# An antibody Fv against a bacterial tetratricopeptide repeat protein

Target: MIKTDPENALFHYMLGLEYLKAEHSGKAVEPLRESIRIKPDYSAAYRELGKALEKEEQTSEAIEIYEKGIDVAEEQGDLQTAKEMRVFVKRLHKK

Starting Fv: VH: EVQLVQSGPELKKPGASVKVSCKASGYIYKYFRVNWVRQAPGQGLEWMGWIRTYRGKPTYADDFKGRFVFSLDTSVSTAYLQISSLKAEDTAVYYCERLIVYSNWGQGTLVTVSS VL: DIQVTQSPSSLSASVGDRVTITCITSTDLNFEINWYQQKPGKVPKLLISGDDDLEPGVPSRFSGSGSGTDFTLTISSLQPEDVATYYCLQLGVGSSTFGQGTKVEIK

The site was largely helical. An acidic stretch of the target (Glu64, Glu67, Asp71, Glu74, Glu75) faced the heavy chain. Beyond Gly77 and Leu79, a basic stretch (Lys83, Arg86, Lys90) met the light chain and CDR-H3, which also reached His93.

All structures and binding effects here were computed, not measured. Numbering is sequential along each chain. Antibody residues are marked heavy or light, and the others belong to the target.

## CDR-H1 and CDR-L3

The first trial, heavy Y29S, replaced a CDR-H1 tyrosine lying against Ile63, Glu67 and His93. It was predicted to favor binding and became the working design. The serine hydrogen-bonded to Glu67, and heavy Tyr31 settled against that glutamate too. A small hydroxyl side chain probably suited the carboxylate better than a bulky ring.

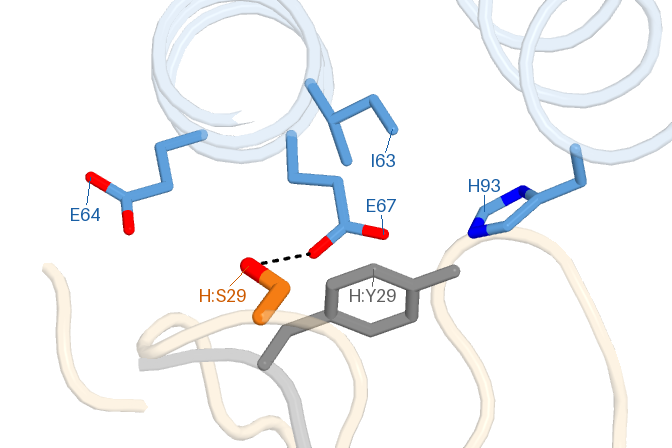
Heavy Y29S near Ile63, Glu67 and His93, with the old side chain gray, the new one orange and target residues blue. Only one of the repeated predictions is pictured each time, with dashes for its possible hydrogen bonds; the text goes by what most predictions agree on, which may be fewer bonds.

Light L91F changed a CDR-L3 leucine that had no lasting contact. The modelled complex formed more readily, and the swap was kept. The ring rested on Glu74 and Leu79, apparently filling space the leucine could not. Light Glu32 also paired with Arg86 and heavy Tyr102 hydrogen-bonded to His93, although heavy-chain salt bridges to Glu67 and Asp71 lapsed.

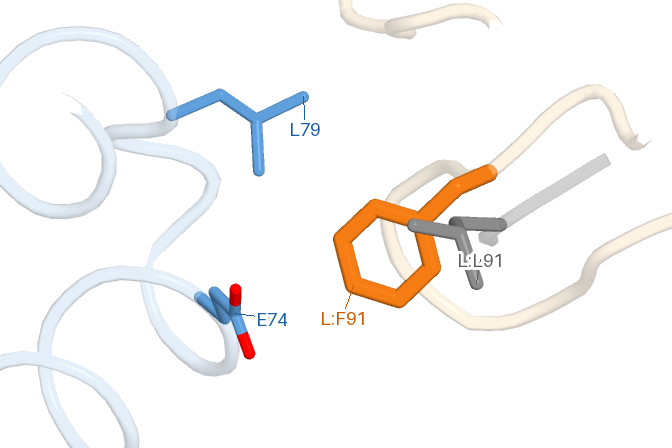
Light L91F beside Glu74 and Leu79.

## CDR-H2 and the basic stretch

Heavy Y54F took the hydroxyl off a CDR-H2 ring that leaned on Lys68 and Val72. In predicted binding it was neither a gain nor a loss, so the tyrosine stayed. Phenylalanine made the same contacts, suggesting that the hydroxyl added little.

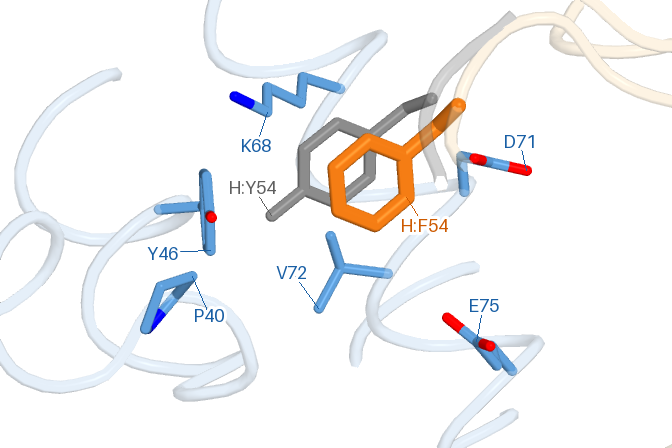
Heavy Y54F with Lys68, Asp71, Val72 and Glu75.

Light S49M lengthened a framework residue that only grazed Lys90. Computed affinity was neither gained nor lost, and the swap was dropped. Methionine reached Arg86, but hydrogen bonds to Lys83 and His93 disappeared, perhaps cancelling any benefit.

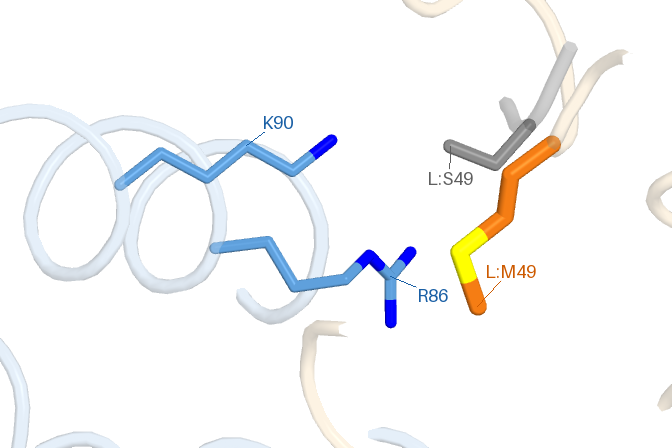
Light S49M near Arg86 and Lys90.

Light G50L added a side chain in CDR-L2, where the glycine backbone hydrogen-bonded to Lys83. The prediction was unfavorable for binding. Leucine pressed against Arg86 and Lys90, while Arg86 lost its salt bridge to light Glu32 and lay near the like charge of heavy Arg33. The added bulk seemed to disturb this charge network.

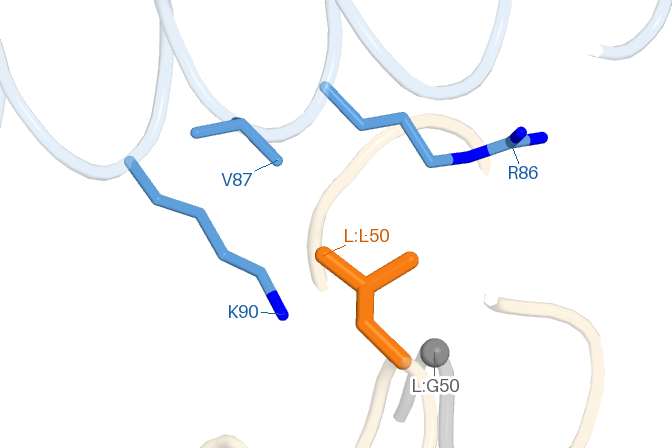
Light G50L by Arg86, Val87 and Lys90, with the old binder laid onto the new pose.

Heavy Y102F altered a CDR-H3 tyrosine that lay on Lys90 and His93 and hydrogen-bonded to the histidine. The complex was predicted to form less readily. The ring kept its packing but could no longer make that bond. Since the bond had also vanished in neutral trials, accompanying losses of packing on Glu67, Lys68 and Leu79 may have contributed.

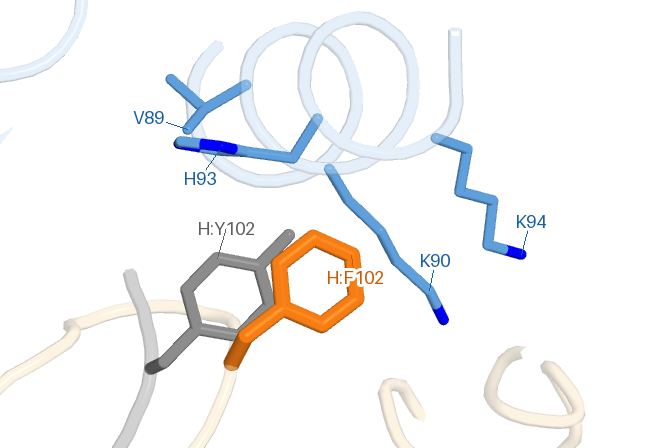
Heavy Y102F with Val89, Lys90 and His93.

## CDR-H1 and the acidic stretch

Heavy Y31Q exchanged a ring resting on Glu67 and Lys68 for a flexible amide. For modelled binding, this was a step backward from the working design. Glutamine touched the same residues, but probably offered their long side chains a poorer surface than the flat ring.

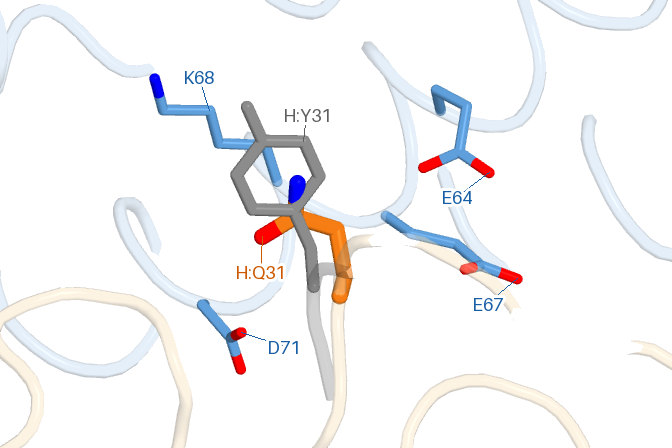
Heavy Y31Q among Glu64, Glu67, Lys68 and Asp71.

Heavy S29D replaced the serine that hydrogen-bonded to Glu67. Predicted affinity was lost. Aspartate still touched the glutamate, but likely repulsion between carboxylates had taken the place of the hydrogen bond.

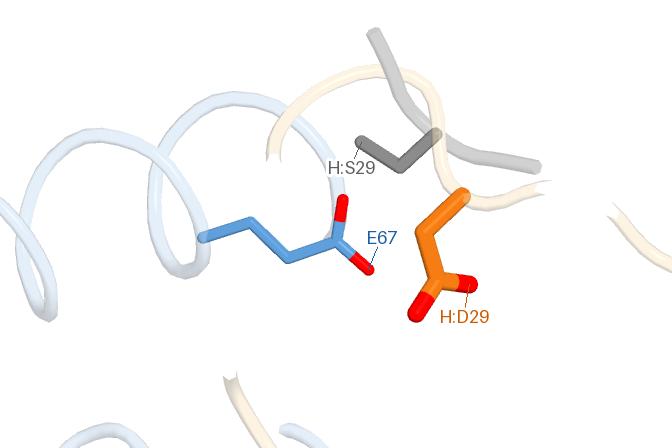
Heavy S29D beside Glu67.

Heavy S29F/R55S changed that same serine together with a CDR-H2 arginine salt-bridged to Glu75. The pair was predicted to be strongly unfavorable and was discarded. The model could not place the antibody reliably, so there were no contacts to interpret, and neither swap could be blamed alone.

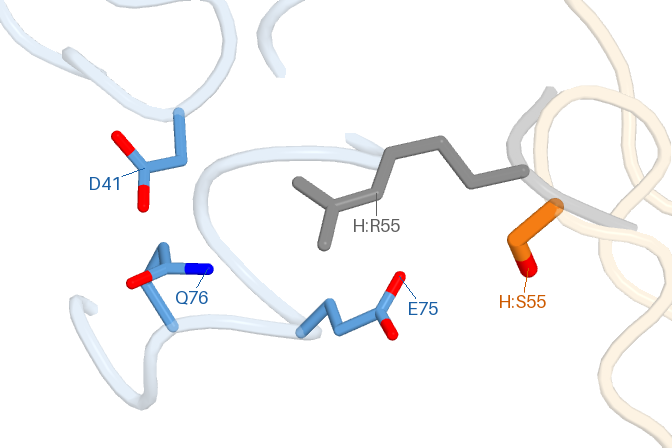
Heavy R55S with Asp41, Glu75 and Gln76.

## The second loops of both chains

Light G50P returned to the glycine whose backbone bonded to Lys83. The modelled complex formed about as readily, and glycine was retained. Proline made no lasting contact, and light Asp52 lost its salt bridge to Lys83, while heavy Tyr31 gained a hydrogen bond to Asp71. The backbone bond thus looked dispensable, pointing to leucine's reach as the earlier problem.

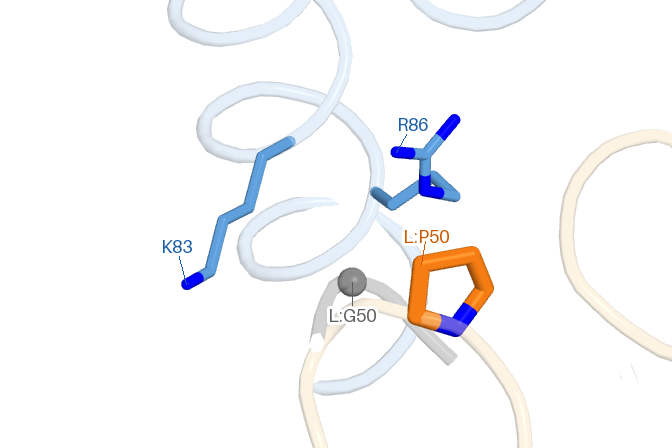
Light G50P near Lys83 and Arg86.

Heavy Y54R/light V93S replaced the tyrosine on Lys68 and Val72 and a CDR-L3 valine touching Gly77. In predicted binding this improved on the working design, and both swaps were carried forward. Arginine preserved the packing and added salt bridges to Asp71 and Glu75, whereas serine merely brushed Glu74. Heavy Lys30 also paired with Glu64. Better charge matching was a plausible cause, though the trial did not separate the swaps.

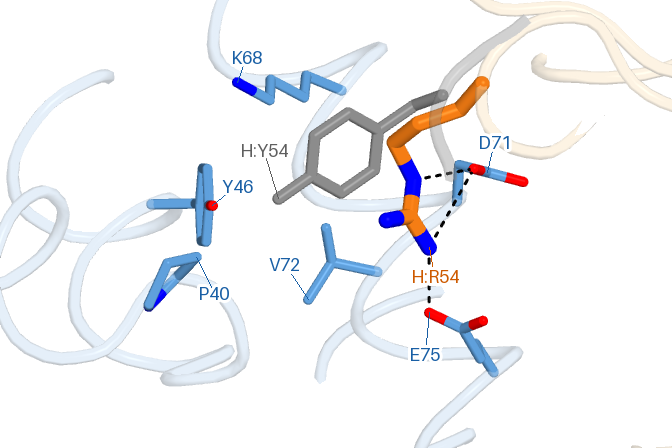
Heavy Y54R with Lys68, Asp71, Val72 and Glu75.

Light D51N neutralized a CDR-L2 aspartate with no stable target contact. Expected affinity neither rose nor fell, and the swap was left out. Asparagine made no contact either, and nearby light Asp53 lost a salt bridge to Lys83 at no evident cost.

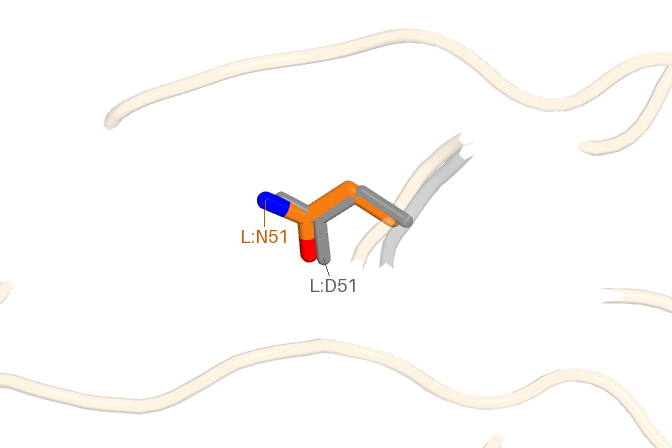
Light D51N, with no target residue close enough to draw.

Heavy G56L enlarged a CDR-H2 glycine that stood clear of the target. It was computed to be neutral for binding and was not kept. Leucine likewise found nothing to hold.

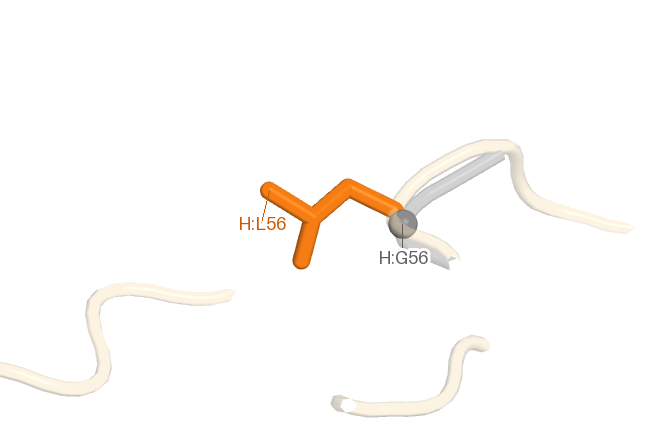
Heavy G56L, with no target residue near enough to show.

## Around Asp71, Glu75 and Leu79

Light E32Q removed the charge from a CDR-L1 residue then resting on Leu79. The complex was predicted to form as readily as before, so glutamate remained. Glutamine kept the Leu79 contact, which presumably needed no charge.

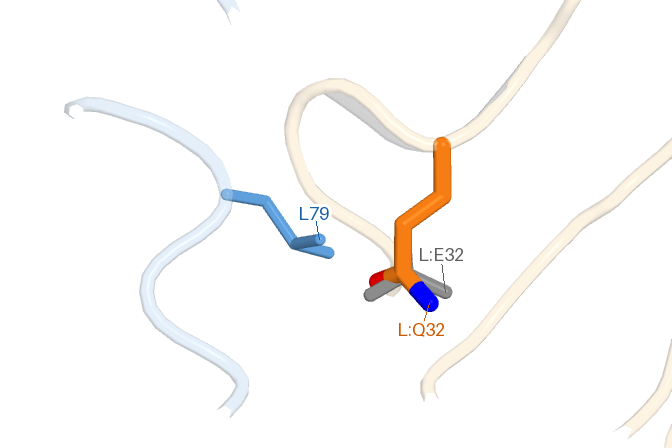
Light E32Q beside Leu79.

Heavy R54H shortened the arginine that lay along Lys68, Asp71 and Val72 and paired with Asp71 and Glu75. In modelled binding it fell behind the working design. Histidine reached only Asp71, through packing and a hydrogen bond. This suggested that arginine's length and charge both mattered here.

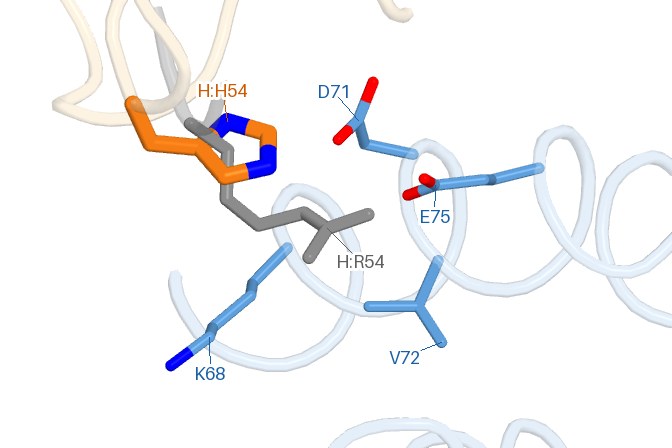
Heavy R54H with Lys68, Asp71, Val72 and Glu75.

Heavy R55T replaced the neighboring arginine, which lay against Glu75 and formed a salt bridge with it. Predicted affinity was gained, and the swap was adopted. Threonine scarcely reached Glu75, while heavy Arg52 traded its Glu75 salt bridge for one with Glu74 and bonded to the Asp71 backbone. With heavy Arg54 already serving Glu75, thinning the arginine cluster may have let the others sit better.

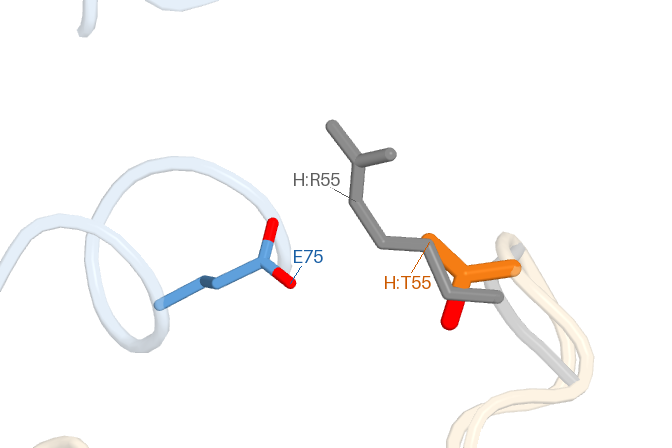
Heavy R55T beside Glu75.

Heavy L99I changed a CDR-H3 leucine with no lasting target contact. It was predicted to favor binding and joined the working design. Isoleucine stayed clear of the target too, so contacts did not explain the gain.

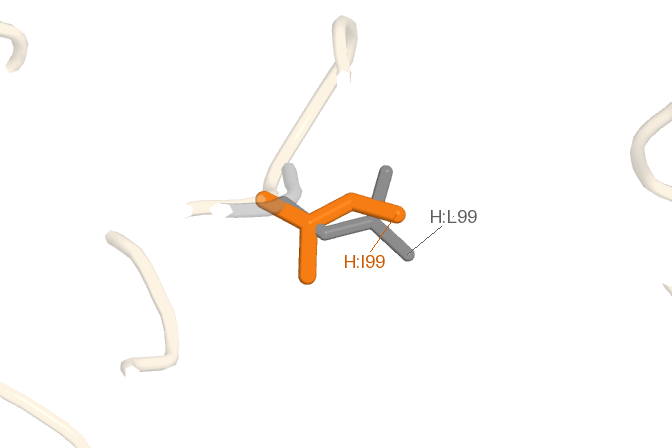
Heavy L99I, with no target residue close enough to draw.

Heavy R52N replaced the arginine that paired with Asp71 and Glu74, bonded to the Asp71 backbone and lay on Glu75. The modelled complex formed far less readily, and the swap was rejected. Asparagine managed only hydrogen bonding to Asp71, and heavy Arg54 lost its packing on Asp71 and Val72. Light Phe31 picked up contacts around Leu79, but these apparently could not replace a central charged anchor.

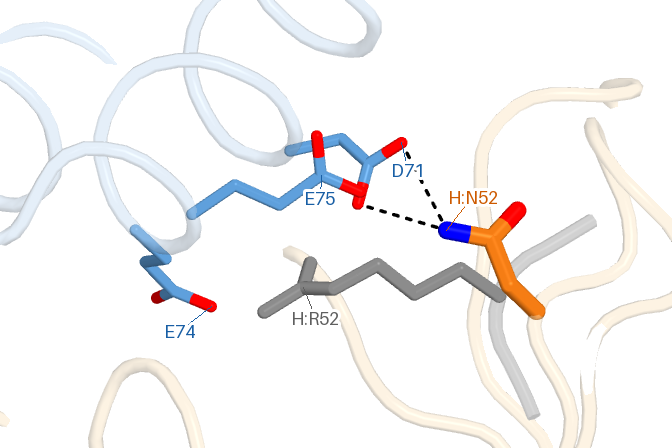
Heavy R52N with Asp71, Glu74 and Glu75.

## What the target wants

The best design carried heavy Y29S/Y54R/R55T/L99I and light L91F/V93S. It was predicted to bind far better than the starting Fv, with a confidently modelled interface.

Final Fv: VH: EVQLVQSGPELKKPGASVKVSCKASGYISKYFRVNWVRQAPGQGLEWMGWIRTRTGKPTYADDFKGRFVFSLDTSVSTAYLQISSLKAEDTAVYYCERIIVYSNWGQGTLVTVSS VL: DIQVTQSPSSLSASVGDRVTITCITSTDLNFEINWYQQKPGKVPKLLISGDDDLEPGVPSRFSGSGSGTDFTLTISSLQPEDVATYYCLQFGSGSSTFGQGTKVEIK

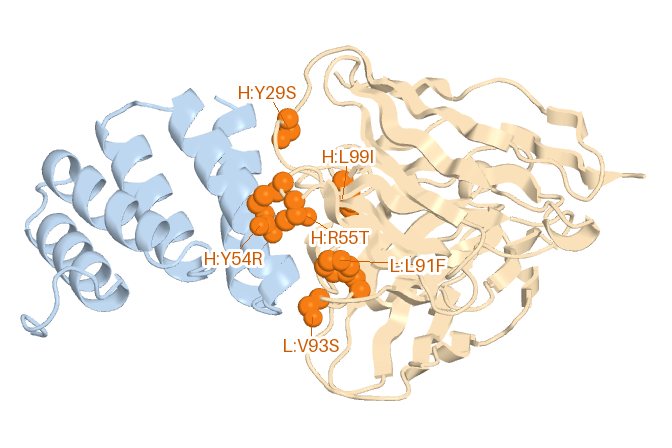
The final complex, with the target pale blue, the binder pale orange and side chains differing from the start as orange spheres.

The predictions favored long, positive side chains over Asp71, Glu74 and Glu75, particularly arginines at heavy 52 and 54, supported by heavy Arg33. Beside that pair, threonine did better than another arginine at heavy 55. Glu67 was best met by a small hydroxyl at heavy 29. Aromatic rings were preferred at heavy 31 against Glu67 and Lys68, at light 91 against Glu74 and Leu79, and at heavy 102, specifically tyrosine, against Lys90 and His93.

Along the basic stretch, light Glu32, Asp52, Asp53 and Glu55 supplied opposing charges, although the charge at light 32 appeared optional. The predictions argued against an acid at heavy 29, a bulky side chain at light 50, and shorter, uncharged replacements for the arginines at heavy 52 and 54.